Interviewer: The target is a DsrE family protein from Rhodospirillales: MMRVMGITLADRSFERAHHAFVLAAGALALGREVVLFGGGLSVAALCRDWSSLDDVGLDQMFQSRGVAGFETLRSAIFELGGEVLACEAGMKASGLTQADLCPSVRICGVTTFLERTIDAQILSL

The starting binder is a nanobody, numbered sequentially along its chain: EVQLVESGGGLVQPGGSLRLSCAASGFTISDYAMSWVRQAPGKGLEWIGVILTNGFLFYNPSLKSLVTISRDNSKNTLYLQMNSLRAEDTATYYCARFRPNDNGKSYRERIIWGQGTTVTVSS

Folding the sequences together gives this model.
Amino acid sequence: MMRVMGITLADRSFERAHHAFVLAAGALALGREVVLFGGGLSVAALCRDWSSLDDVGLDQMFQSRGVAGFETLRSAIFELGGEVLACEAGMKASGLTQADLCPSVRICGVTTFLERTIDAQILSL
Amino acid sequence: EVQLVESGGGLVQPGGSLRLSCAASGFTISDYAMSWVRQAPGKGLEWIGVILTNGFLFYNPSLKSLVTISRDNSKNTLYLQMNSLRAEDTATYYCARFRPNDNGKSYRERIIWGQGTTVTVSS
Repeated sequence: MMRVMGITLADRSFERAHHAFVLAAGALALGREVVLFGGGLSVAALCRDWSSLDDVGLDQMFQSRGVAGFETLRSAIFELGGEVLACEAGMKASGLTQADLCPSVRICGVTTFLERTIDAQILSL
Repeated sequence: EVQLVESGGGLVQPGGSLRLSCAASGFTISDYAMSWVRQAPGKGLEWIGVILTNGFLFYNPSLKSLVTISRDNSKNTLYLQMNSLRAEDTATYYCARFRPNDNGKSYRERIIWGQGTTVTVSS
């Protein structure tokens, strides 16, 4: 059994979120369980409308050059059964509620992430 | 009842090619991410690749040049084309269906596996 991969994000960077999704989708495609935690203002990456991220124009440029887009990668994580968590404090700080999030995203505290990833490989972006 | 049935395995000589099929029933394959995975005798599972609902593909980079995953939605069937086969490709080959996180079941319970088809690469 392969180790769980825990991935954390903390800011509004489109590029960091995009890369985290690459790692998550790749690990899931390898058959690894993934827990992805959007801390702080990175909860914006987990919203149906992610247009508030910094530098979102990069998405169109990436796709024009054959790089998988943000929606494609995020859909991959959901389709492959990734567990996606949004930090409750980050939601409050951003003025967001469950209705703003993609359907499968669960609001929780950081302690839920830490409990779920006790023996996991951890990546912080 | 959800079922995945692999076929097309058998004995093939080194350097040969083989196409495996995975017939799905009880669900529409284009609604789920689907994968091919193999297990050589005495070894752990090795993923081969994944096809997403929109057709996007992820491959194990060590196998990328040797394999092609495709599906035929009209036949509800997933395919694995393998070329330039080597003795080390001898394995049981499984297809798998992923299911989105439903917040109730563990990750392992969300993956549905076929019974497998055996490929033997030998002179």

How does it sit?

Designer: Its CDR2 residue Thr53 hydrogen-bonds to target Glu79, which binder Ala33 also touches. Binder Leu52 and Phe98 rest against target Leu80. On another helical stretch, target Ala29 and Leu30 meet binder Val50 and Trp47, while binder Tyr107 lies against target Leu28, Arg32 and Glu33. All structures and outcomes here are computed, and only experiments could confirm them.

Interviewer: What does Asn54Thr do in the binder's CDR2?

Designer: The prediction is about level, so the starting design remains our template. Asparagine only grazes target Thr72, and threonine makes no lasting contact, so little seems to be at stake.

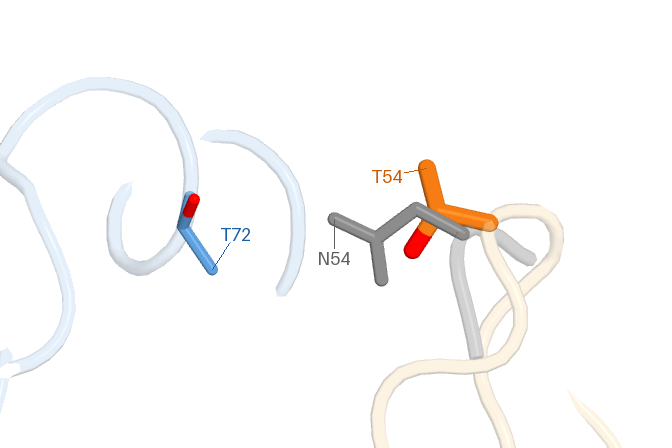
Asn54Thr near target Thr72, with the old side chain gray, the new one orange and target residues blue. Here and below, any dashes link polar atoms that lie close in one sampled model; some don't hold up in repeat predictions, and the text doesn't count them.

Interviewer: And Leu52Glu, Pro100Phe, Asn101Arg and Arg110Leu together?

Designer: That variant comes out far behind, with no reliable placement on the target. It puts a charge where leucine covered target Ala76 and Leu80, and removes the arginine that hydrogen-bonded to target Gly81's backbone. Either could hurt, but the four changes cannot be separated.

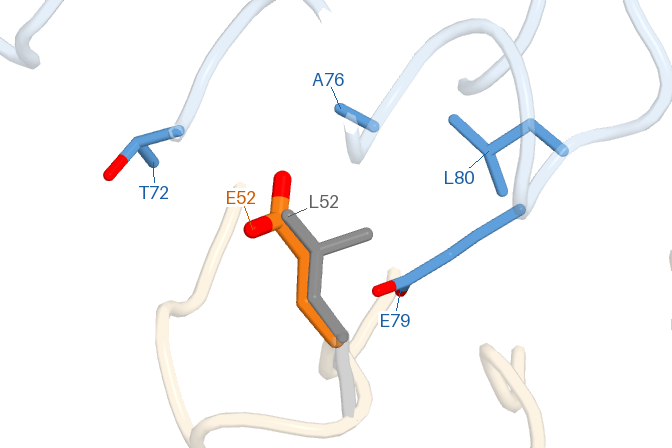
Leu52Glu overlaid on the earlier pose, with target Thr72, Ala76, Glu79 and Leu80.

Interviewer: What about Phe98Leu alone, in CDR3?

Designer: The modelled interface deteriorates sharply, and the pose becomes uncertain. Phenylalanine lies against target Leu80. Leucine is also hydrophobic, so the ring's size and flat face probably matter.

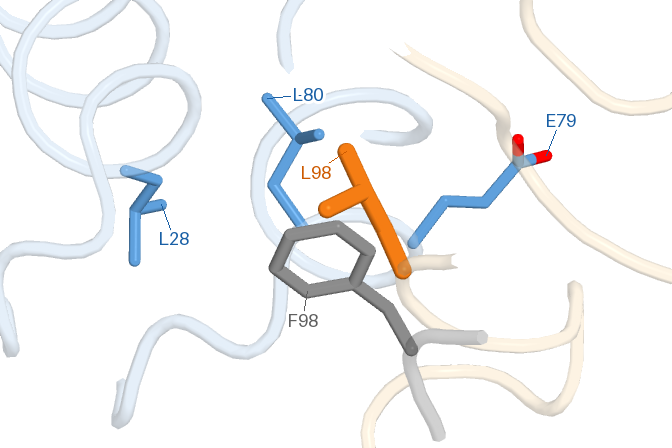
Phe98Leu with target Leu28, Glu79 and Leu80.

Interviewer: How do Gly104Glu and Tyr107Phe fare in that loop?

Designer: They come out far ahead in the prediction, and both enter the template. Binder position 104 has no stable contact before or after. Phe107 stays against target Leu28 and Glu33, though no longer Arg32. Shedding the hydroxyl may make the ring easier to bury, but neither change is tested alone.

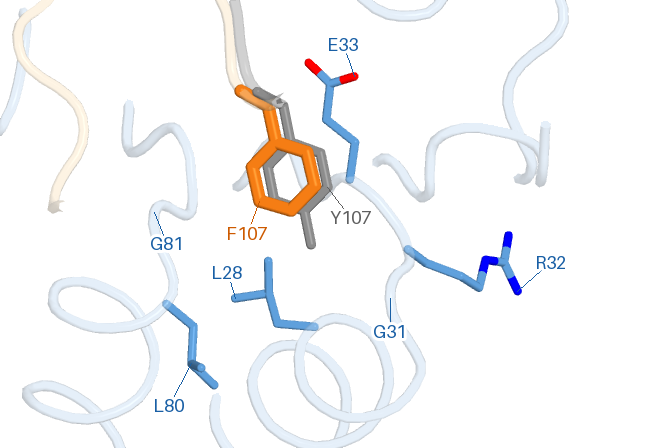
Tyr107Phe with target Leu28, Gly31, Arg32 and Glu33.

Interviewer: And Ala33Arg, in CDR1?

Designer: It falls far behind, without a dependable pose. A salt bridge to target Glu79 might look attractive, but alanine already touches that residue, so there is probably too little room for arginine.

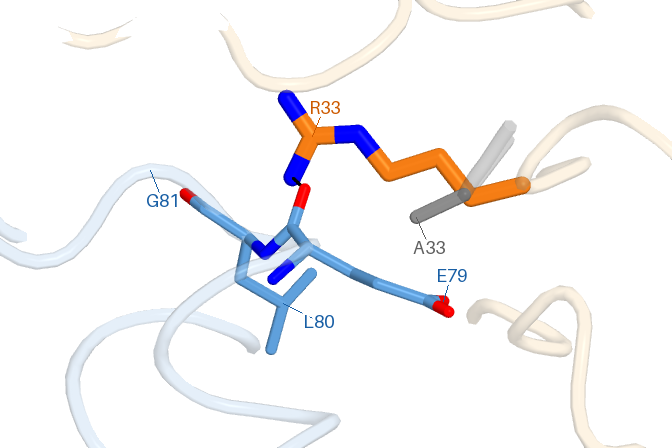
Ala33Arg with target Glu79, Leu80 and Gly81.

Interviewer: What happens with Ala33Tyr, Val50Leu, Asn101His and Phe107Lys?

Designer: The modelled interface deteriorates badly, leaving no trustworthy placement. Larger side chains at binder positions 33 and 50 could crowd target Glu79, Ala29 and Leu80, while lysine replaces the ring beside target Leu28. No single change can be blamed.

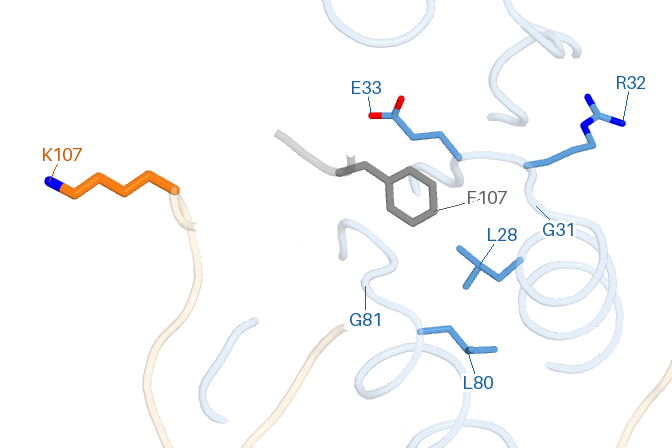
Phe107Lys overlaid on the earlier pose, with target Leu28, Gly31, Arg32 and Glu33.

Interviewer: And Ala33Phe, Phe56Asn, Asn101Gln and Phe107Trp?

Designer: This variant also lands far behind, its pose unresolved. Crowding beside target Glu79 is again plausible, but binder Phe56's ring also disappears from target Ala68 and Thr72. Tryptophan's own effect remains unknown.

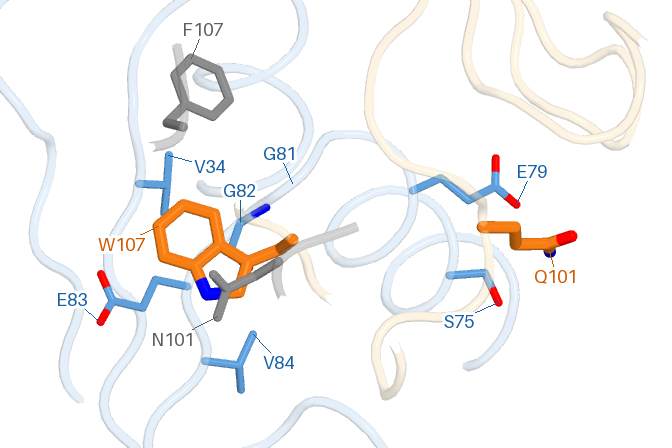
Phe107Trp and Asn101Gln overlaid on the earlier pose, with target Val34, Glu79, Gly81 and Glu83.

Interviewer: What about Ile29Phe in CDR1 with Asn103Gly in CDR3?

Designer: The prediction is essentially unchanged, and neither is kept. Binder position 29 makes no steady contact either way, and glycine gives up only a glancing touch on target Arg106. Binder Arg108 gains a hydrogen bond to target Gly31's backbone, without evident benefit.

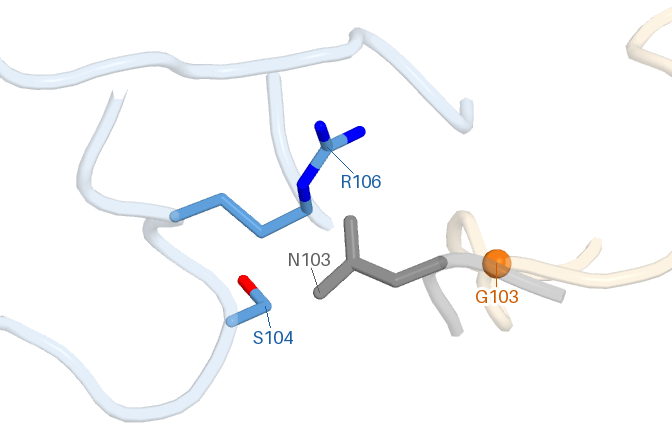
Asn103Gly with target Ser104 and Arg106.

Interviewer: Suppose Ile29Phe comes with Phe58Ile, Lys105Leu and Arg108Ala?

Designer: The modelled interface improves, and all four join the template. In CDR2, Phe58 lay against target Ala25 and Ala29, whereas Ile58 meets target Thr72 and Leu73. The binder's framework gains contacts too, Val37 with target Leu30 and Trp47 with target Ala29, while binder Leu52 trades target Leu80 for Glu79. Binder positions 29 and 105 hold no contact, and 108 loses target Met1. The smaller, branched isoleucine may let the hydrophobic surfaces settle together, though its contribution is not isolated.

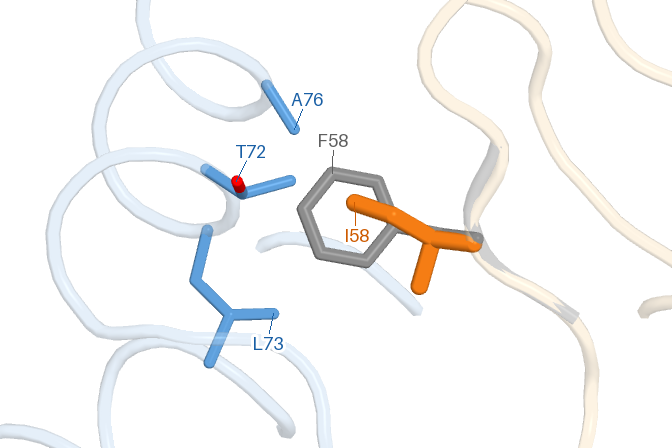
Phe58Ile with target Thr72, Leu73 and Ala76, the earlier binder overlaid on the new pose.

Interviewer: How about Thr53Glu with Phe107Gln?

Designer: The pair comes out far behind in the prediction. Threonine's hydrogen bonds to target Glu79 vanish, and two negative charges now sit close together. The template's Phe107 spans target Leu28, Gly31, Arg32, Glu33 and Gly81, of which glutamine keeps only Glu33. Both changes look costly.

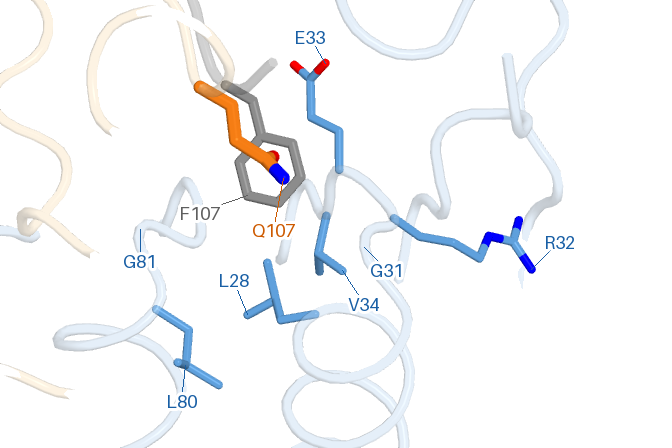
Phe107Gln with target Leu28, Gly31, Arg32, Glu33 and Gly81.

Interviewer: And Phe107Gln by itself?

Designer: Far behind as well. Glutamine holds no steady contact, the pose shifts, and binder Val37, Trp47 and Ile58 lose target Leu30, Ala29 and Thr72 respectively, though other contacts form. This change alone suffices for a large setback, suggesting that the ring helps seat the whole binder. It also leaves the separate cost of Thr53Glu unknown.

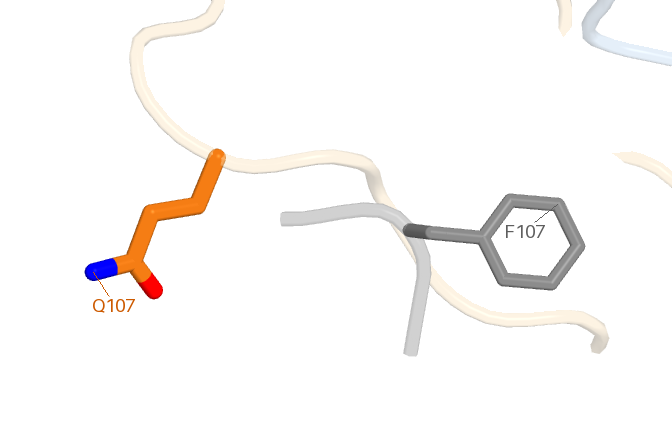
Phe107Gln, with the earlier binder overlaid on the new pose.

Interviewer: What do Ala33His and Arg99Tyr give?

Designer: A large deterioration in the modelled interface, with no credible pose. Arg99 in CDR3 only brushes target Glu79, Leu80 and Gly81. Histidine fits the pattern of too much bulk at binder position 33, although tyrosine may contribute.

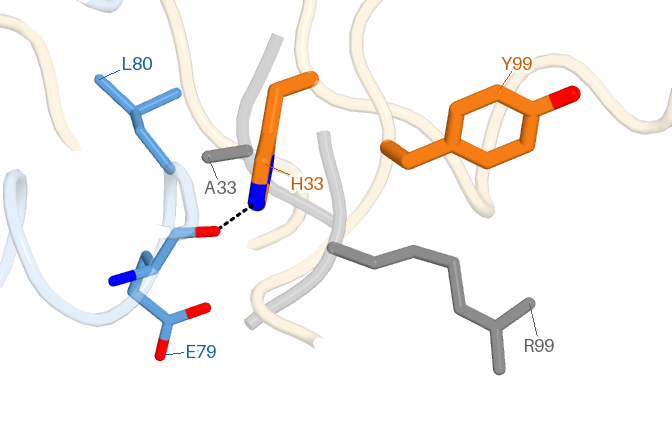
Ala33His and Arg99Tyr with target Glu79 and Leu80.

Interviewer: And Arg99Gln with Phe107Leu?

Designer: That comes out behind in the prediction. Gln99 just skims target Gly81, and Leu107 retains only target Glu33 from the ring's partners. The same contacts elsewhere disappear as with Phe107Gln. Hydrophobicity alone seems insufficient here, with the caveat that two residues change.

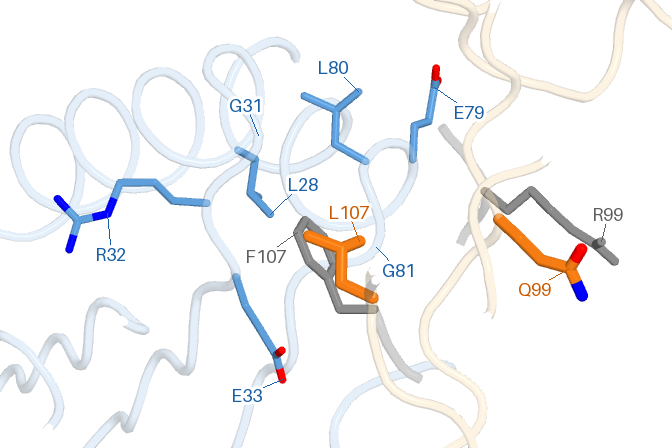
Phe107Leu and Arg99Gln with target Leu28, Glu33, Glu79 and Gly81.

Interviewer: What does Phe56Asp do in CDR2?

Designer: The modelled interface improves, and this becomes the template. Aspartate keeps phenylalanine's contact with target Thr72 and adds a hydrogen bond to it. A carboxylate is a good acceptor for a threonine hydroxyl, which plausibly explains the gain.

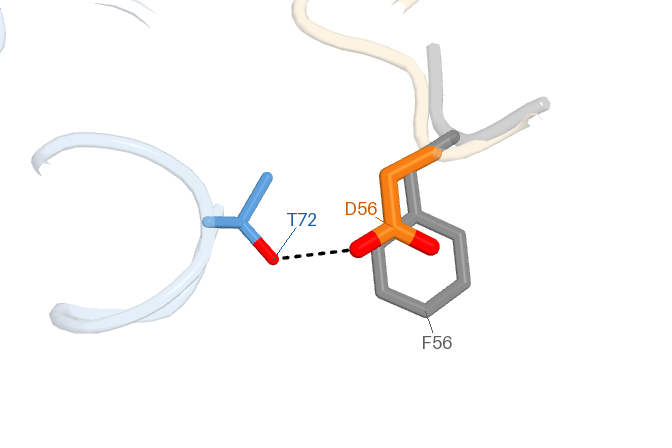
Phe56Asp with target Thr72.

Interviewer: And Phe107Lys on its own?

Designer: It falls behind in the prediction. Lysine might be expected to pair with target Glu33, yet it finds no stable partner. Binder Ser35 loses its hydrogen bond to target Ala29's backbone, and binder Val37 and Val50 lose target Leu30 and Ala29. New hydrogen bonds from binder Arg110 to the target backbone apparently do not compensate.

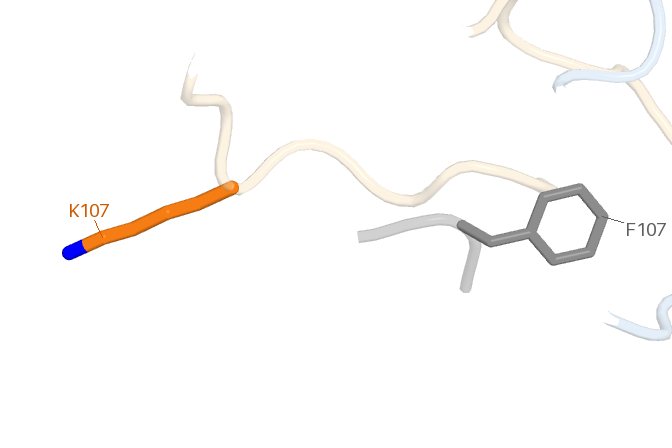
Phe107Lys, with the earlier binder overlaid on the new pose.

Interviewer: Which design is best overall?

Designer: The template carrying Ile29Phe, Phe56Asp, Phe58Ile, Gly104Glu, Lys105Leu, Tyr107Phe and Arg108Ala. It comes out far ahead of the start, with a confidently predicted interface: EVQLVESGGGLVQPGGSLRLSCAASGFTFSDYAMSWVRQAPGKGLEWIGVILTNGDLIYNPSLKSLVTISRDNSKNTLYLQMNSLRAEDTATYYCARFRPNDNELSFAERIIWGQGTTVTVSS

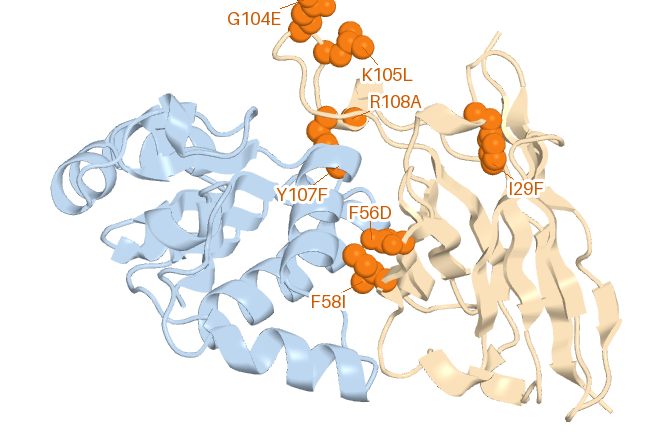
The whole final complex, target pale blue and binder pale orange, with side chains that differ from the start as orange spheres.

Interviewer: So what does this target want from a binder?

Designer: The predictions favor phenylalanine at two CDR3 positions: 98, against target Leu28, Ala29 and Leu80, and 107, across target Leu28 and the Gly31 to Glu33 loop. Hydrophobic binder residues Val37, Trp47, Val50 and Trp113 cover the target's Ala29 and Leu30 region, while binder Leu52 and Ile58 follow the target helix running from Thr72 to Glu79. Along that helix, the favored polar partners are binder Thr53 for target Glu79 and binder Asp56 for target Thr72.

They also favor keeping binder position 33 small, and avoiding leucine at 98 and flexible polar side chains at 107. Negative charges at binder positions 52 and 53, close to target Glu79, look unfavorable too, although that evidence comes only from combined changes.